# A minibinder against NusG from Adlercreutzia

The target is the transcription termination/antitermination protein NusG from an unclassified Adlercreutzia, possibly one domain of it: MPRWYVIQVGAGRDDIVLERVRRRAAELAEAGEVAPQALARVFSPRYETQAKVKGEYRLVRRRLTPGYLVAASSRPQDLERVCRTAGEFARLLRNEEGFTPLSDDEAAWMAAFTKEGRRAVPMSTAVKEGDEVVVTEGPLLGCAFPVKRIDRHRSTAWLEVTICGRAKEVPVGLRVVARRDGDRRSDS

The starting binder has 64 residues: MSRRALEPVLVQIILEASNGRKRVVYVRIPGYRDENGRLVYDYGDPRLKRVHERYFRELEREAQ

## The site

The target offers an exposed strand running from Glu132 to Thr136. Beside it lies a nonpolar patch formed by Val133, Val135, Leu141, Pro146, Val147 and Ile150, bordered by charged residues such as Glu129, Lys148 and Glu160. The binder's second strand pairs with the exposed strand through the backbones of Val24 and Tyr26. Its first strand reaches toward the patch, and its helix lies over the target's Glu129 and Glu132.

Every structure and every effect on binding described here comes from computation, with no experiment behind it. Each design is compared with the baseline, the best design up to that point.

## The charged borders and the binder's periphery

The first design changes tyrosine 55 to phenylalanine, which is expected to reduce affinity. The helix ring still rests on the target's Glu129, Glu132 and Val134, but without a hydroxyl it cannot hydrogen-bond to Glu132. The binder's Tyr26 also loses its bond to the target's Val147 backbone. A ring between acidic side chains probably benefits from a polar tip, and Tyr55 stays.

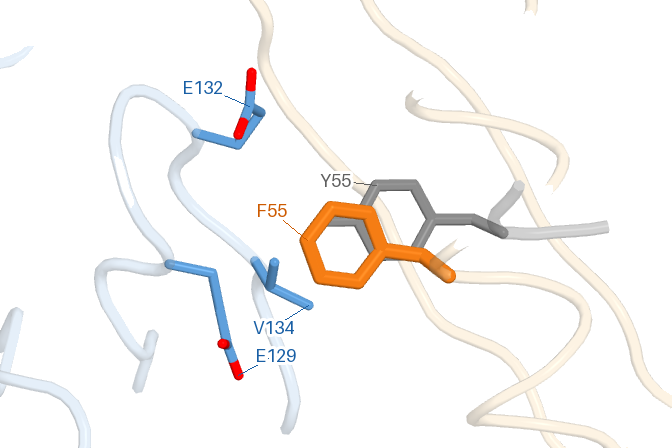
Tyrosine 55 to phenylalanine near Glu129, Glu132 and Val134, with the old side chain gray, the new one orange and target residues blue. Dashes in these pictures mark polar contacts in a single prediction; a bond that most other predictions lack is treated as absent in the text.

With arginine 33 to tyrosine and glutamate 58 to glutamine, the modelled interaction gets stronger. Arg33 forms a salt bridge with the target's Glu160, but also brings its positive charge close to Lys148. Tyrosine gives up the bridge and lies against the lysine without that repulsion. Gln58 only grazes the target's Glu129 and Arg179. This design alone cannot divide the credit, and both changes enter the baseline.

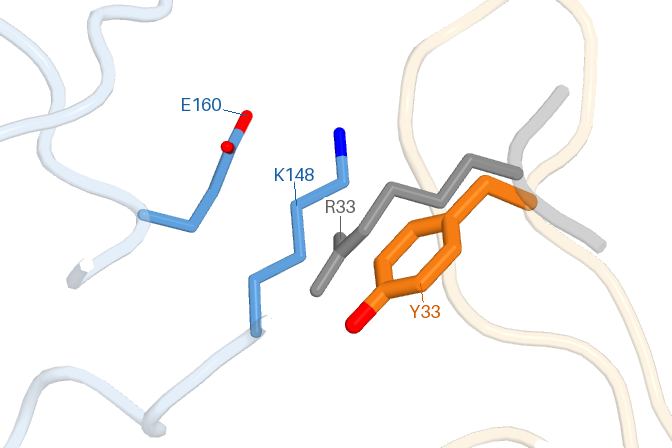
Arginine 33 to tyrosine, with the target's Lys148 and Glu160.

Changing alanine 5 to glutamate makes no appreciable difference in silico. Neither side chain at this loop position has lasting contact with the target, and alanine is retained.

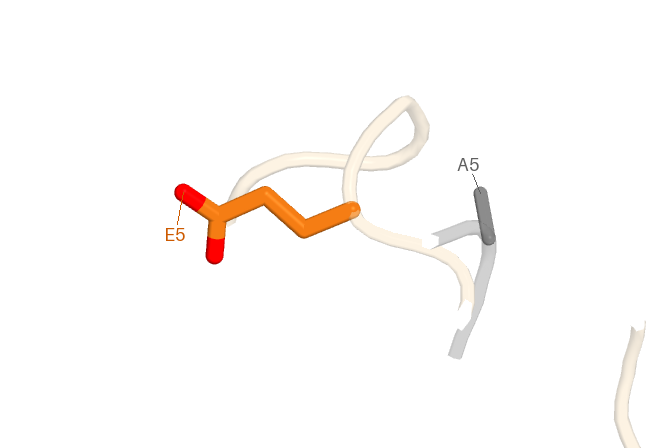
Alanine 5 to glutamate, with the old binder laid onto the new pose and no target residue near enough to draw.

A design combining lysine 22 to threonine with valine 24 to leucine is much less likely to bind, by the model. In the baseline, Lys22 brushes the target's Leu141, while Val24 rests against it and pairs with the Val135 backbone. Leucine may fit this strand position less well, but the complex cannot be placed reliably and either change could be responsible. Both are dropped.

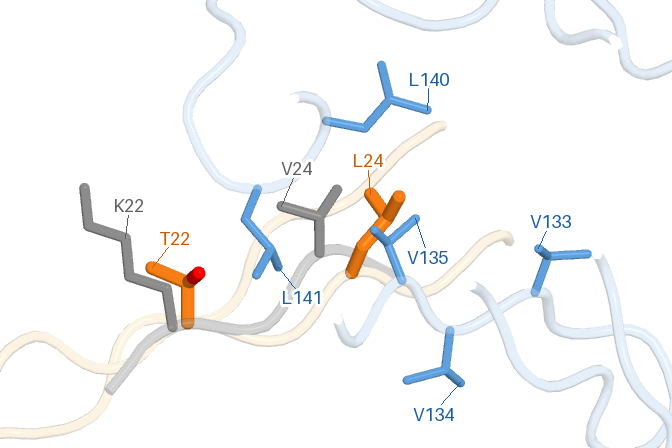
Valine 24 to leucine and lysine 22 to threonine, laid onto the earlier pose beside the target's Val133 to Val135, Leu140 and Leu141.

Glutamate 60 to leucine is expected to give a far weaker binder, and no dependable complex emerges. Glu60 sits in the helix without steady target contact, so the interface does not explain the loss. The glutamate remains.

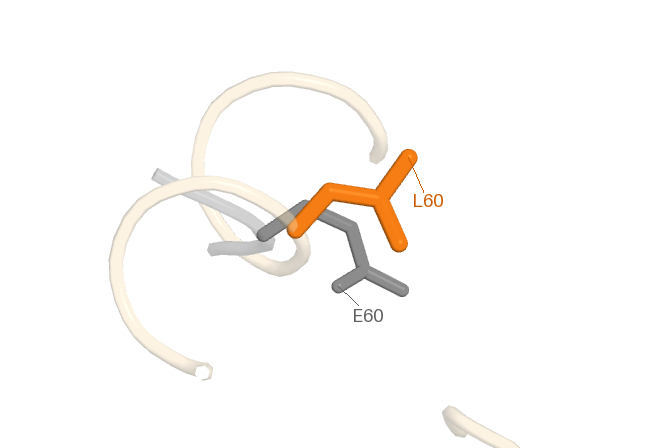
Glutamate 60 to leucine, with no target residue near enough to draw.

Histidine 52 to arginine is expected to enhance affinity. Neither residue holds a contact with the target, so any benefit is presumably indirect, perhaps through arginine's greater preference for helices. Arg52 joins the baseline.

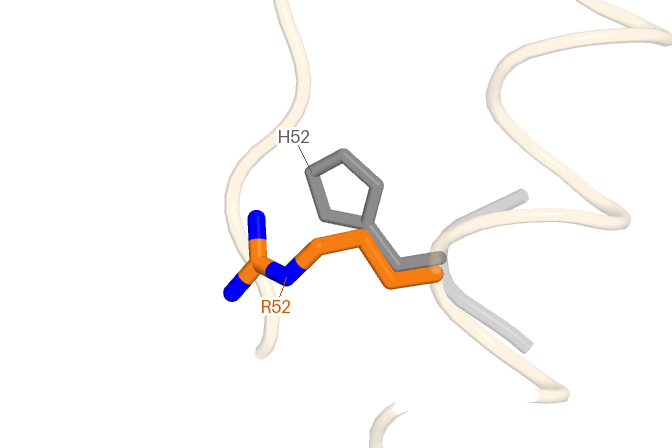
Histidine 52 to arginine, with no target residue within drawing range.

## The paired strand and its neighbours

The design with glutamine 12 to tryptophan and valine 25 to alanine underperforms badly in silico. In the baseline, Gln12 touches the target's Pro146, and Val25 lies against Glu132 and Val134. A bulky indole could crowd the target's loop, while alanine offers less surface and favors strands less. With no trustworthy pose these remain conjectures, and neither change is kept.

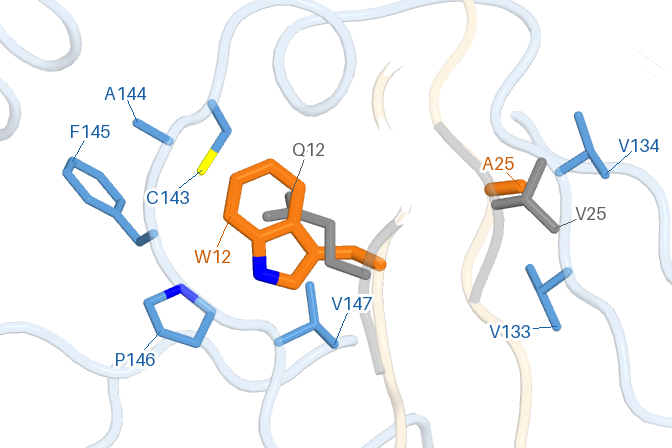
Glutamine 12 to tryptophan and valine 25 to alanine, with the target's Val133, Val134 and Cys143 to Val147.

When lysine 22 to histidine accompanies valine 27 to isoleucine, the modelled interaction gets much weaker. Val27 ordinarily rests on the target's Glu132, and isoleucine adds just one carbon, yet the model finds no settled arrangement. The light touch of Lys22 on the target's Leu141 offers no explanation either. The baseline stands.

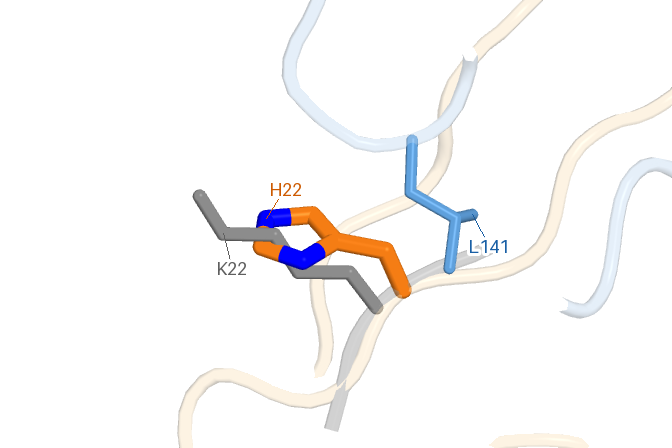
Lysine 22 to histidine, laid onto the earlier pose beside the target's Leu141.

Arginine 23 to serine together with valine 51 to arginine is expected to reduce affinity sharply. Arg23 stretches over the target's Val134 and Thr136, a surface serine is probably too short to cover. Val51 fits against the target's Glu132, where arginine offers a complementary charge but needs more room. The pose is uncertain, the effects cannot be separated, and both changes are discarded.

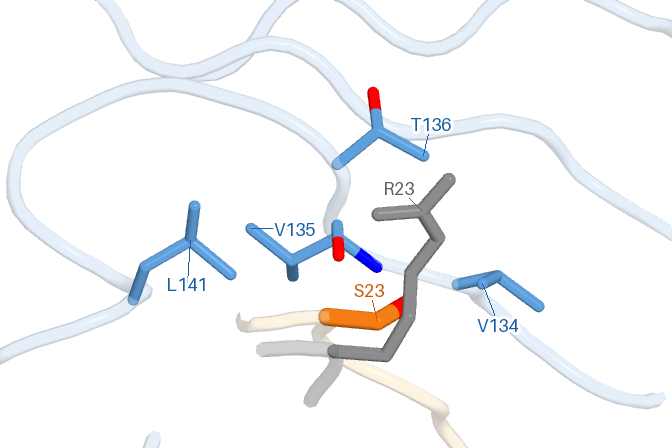
Arginine 23 to serine, laid onto the earlier pose near the target's Val134, Val135, Thr136 and Leu141.

Leucine 10 to phenylalanine, paired with tyrosine 33 to phenylalanine, also yields a much weaker predicted binder. Each new ring keeps its predecessor's partners on the target: Val147, Arg149 and Ile150 for position 10, and Lys148 for position 33. Elsewhere, the binder's Arg28 gains a backbone bond to Asp131, but Gln12 leaves Pro146, Arg23 leaves Thr136 and Tyr26 loses its bond to Val147. The pattern suggests that the binder shifts on the site, and the pair is set aside.

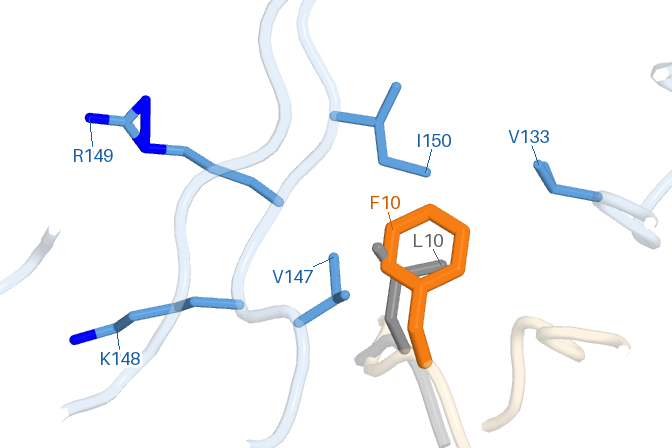
Leucine 10 to phenylalanine, with the target's Val133 and Val147 to Ile150.

Lysine 22 to glutamine, made alone, leaves the binder far less likely to bind, by the model. Glutamine skims the target's Leu141 just as lysine does, although neighbouring Arg23 loses contact with the target's Thr136. These small differences hardly explain the size of the effect. Lys22 stays, and its replacement may also have contributed to the predicted losses in the threonine and histidine designs.

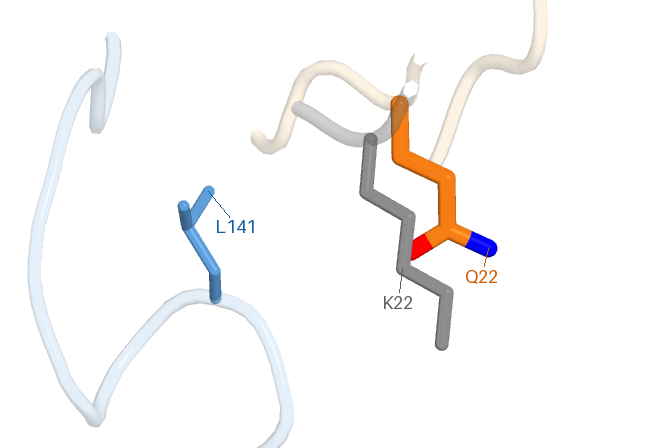
Lysine 22 to glutamine beside the target's Leu141.

For valine 25 to leucine with tyrosine 33 to phenylalanine, the expected result is a large drop in affinity. No reliable complex shows what becomes of their contacts with the target's Glu132, Val134 and Lys148. Both designs that replace Val25 fare poorly, consistent with a preference for a compact, β-branched residue, but each carries a second change. The baseline is unaltered.

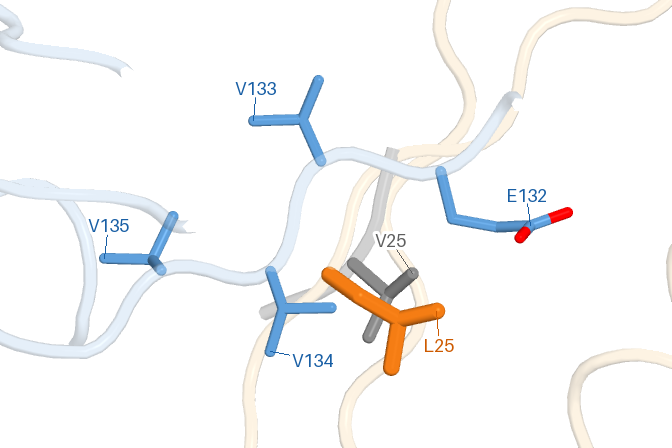
Valine 25 to leucine, with the target's Glu132 to Val135.

## The nonpolar patch and its rim

Tyrosine 26 to arginine makes the modelled interaction far weaker. Besides pairing with the target's Val133, Tyr26 lies on Val135 and Val147 and hydrogen-bonds to the Val147 backbone. Arginine would bring a charge into these nonpolar surroundings, a plausible reason why no credible pose is found. It is not adopted.

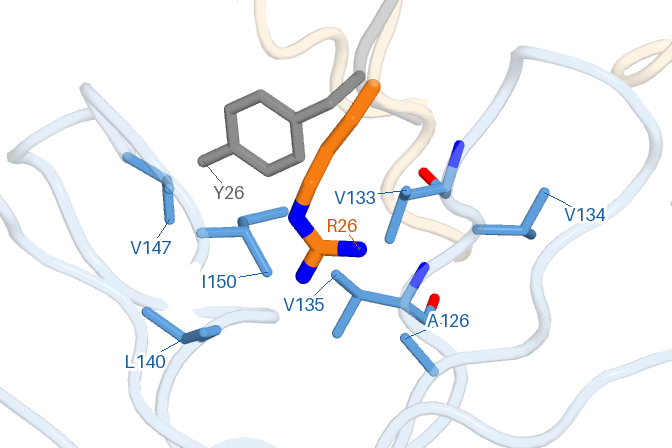
Tyrosine 26 to arginine, laid onto the earlier pose among the target's Ala126, Val133 to Val135, Leu140, Val147 and Ile150.

Combining tyrosine 33 to arginine with arginine 52 to tyrosine underperforms by a wide margin in silico. Arg33 restores both the salt bridge to the target's Glu160 and the like-charge approach to Lys148, while Tyr52 makes no steady target contact. The binder's Gln12 loses Pro146, and Tyr26 loses its bond to Val147. Neither change is carried forward.

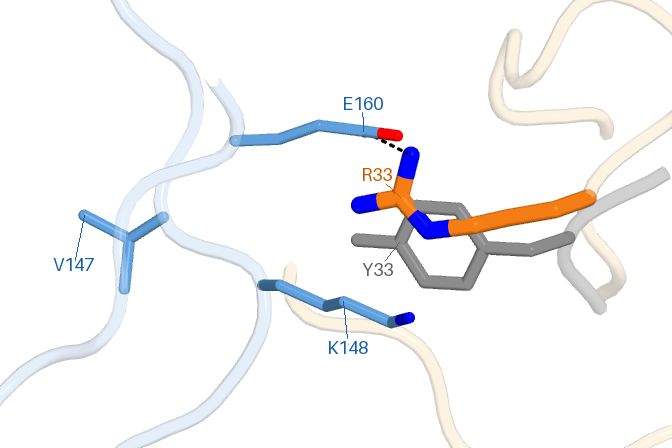
Tyrosine 33 to arginine, with the target's Val147, Lys148 and Glu160.

On its own, tyrosine 33 to arginine is expected to reduce affinity, though less severely. The same charge pairings return, and the binder's Gln12 again leaves the target's Pro146. The salt bridge apparently does not repay the cost of approaching Lys148, so Tyr33 remains. Comparison with the preceding design also suggests that arginine is preferable to tyrosine at position 52.

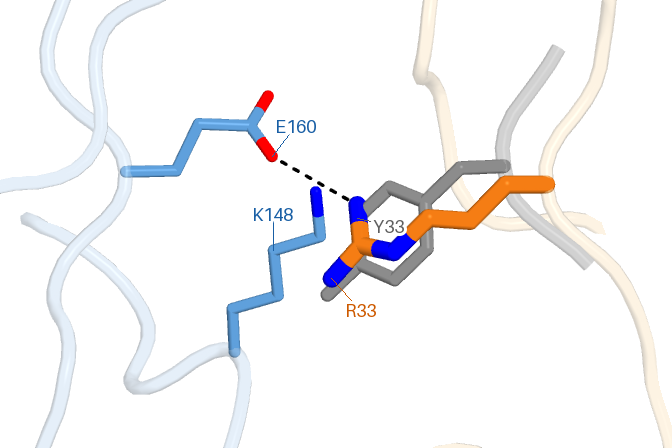
Tyrosine 33 to arginine as a single change, beside the target's Lys148 and Glu160.

The design with isoleucine 14 to proline and tyrosine 26 to leucine is expected to be a stronger binder. Leu26 preserves the backbone pairing and nestles among the target's Val133, Val135, Val147 and Ile150. The tyrosine's hydrogen bond disappears, but the binder's Gln12 now bonds to the backbones of Phe145 and Val147, while Arg54 loses its salt bridge with Glu129. Leucine plausibly suits the nonpolar patch and leaves its polar edge free for glutamine. Position 14 has no steady target contact before or after, yet proline could contribute by shaping the first strand. Both changes pass into the baseline.

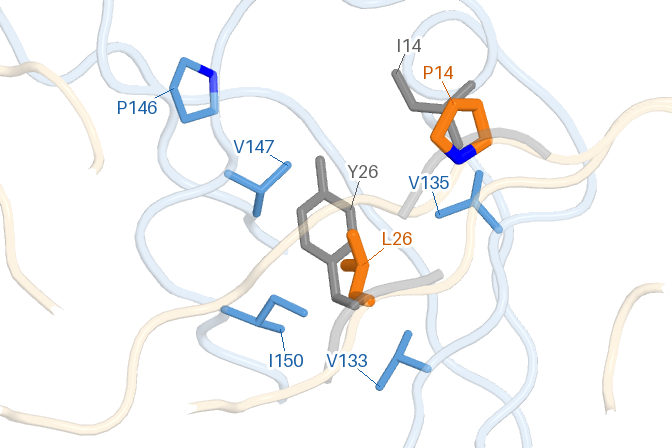
Tyrosine 26 to leucine and isoleucine 14 to proline, with the target's Val133, Val135, Pro146, Val147 and Ile150.

Glutamine 12 to arginine with glutamine 58 to arginine leaves predicted affinity about level. Arg12 trades glutamine's hydrogen bonds for one to the target's Cys143 backbone and rests on Ala144. Arg58 forms a salt bridge with the target's Glu129 but approaches the like charge of Arg179. The binder's Leu10 also loses Arg149, and Tyr55 loses a bond to the Glu129 backbone. Gains and losses may cancel, and both glutamines are retained.

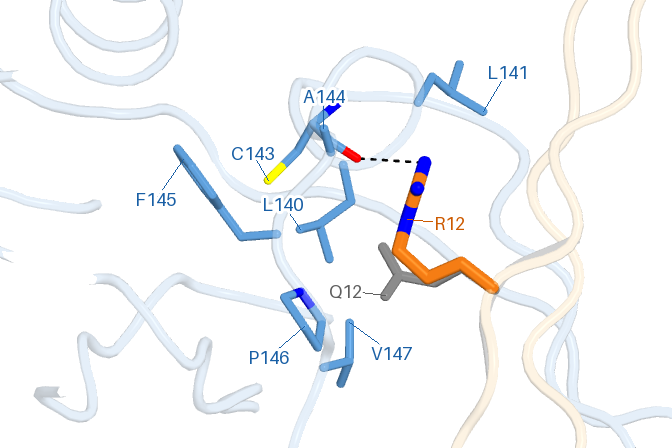
Glutamine 12 to arginine, with the target's Leu140, Leu141 and Cys143 to Val147.

## The whole interface

The best design overall carries Pro14, Leu26, Tyr33, Arg52 and Gln58. It far outperforms the starting binder in silico, and its interface is modelled with confidence.

Its sequence is: MSRRALEPVLVQIPLEASNGRKRVVLVRIPGYYDENGRLVYDYGDPRLKRVRERYFRQLEREAQ

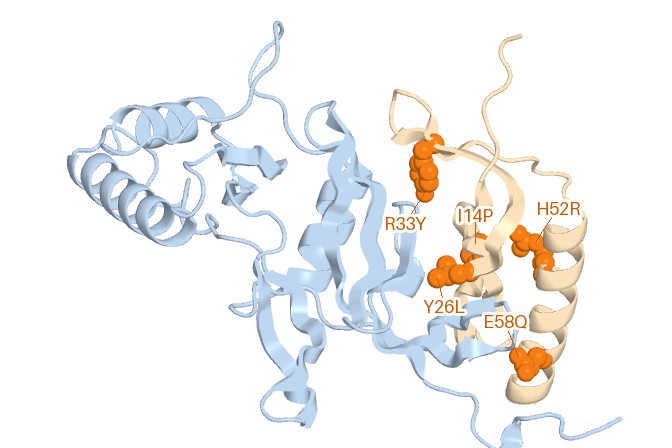
The final complex, with the target pale blue, the binder pale orange and side chains that differ from the start as orange spheres.

The predictions favor a binder strand that pairs with the target's Val133 and Val135 through positions 26 and 24. Position 26 suits an uncharged, hydrophobic side chain, with leucine in the best design. Valines at 24, 25, 27 and 51, Leu10 and the long Arg23 supply the surrounding packing, although their replacements are tested only in pairs. At the rim, the model favors tyrosine at 33 against the target's Lys148 and a hydroxyl-bearing ring at 55 beside Glu132. Position 12 accommodates a polar side chain that reaches the backbone of the target's loop.

The predictions argue against arginine in the nonpolar patch or next to Lys148, even when the latter brings a salt bridge. They also caution against treating the binder's Lys22, Arg52 and Glu60 as freely replaceable, since these affect modelled binding despite little or no contact with the target.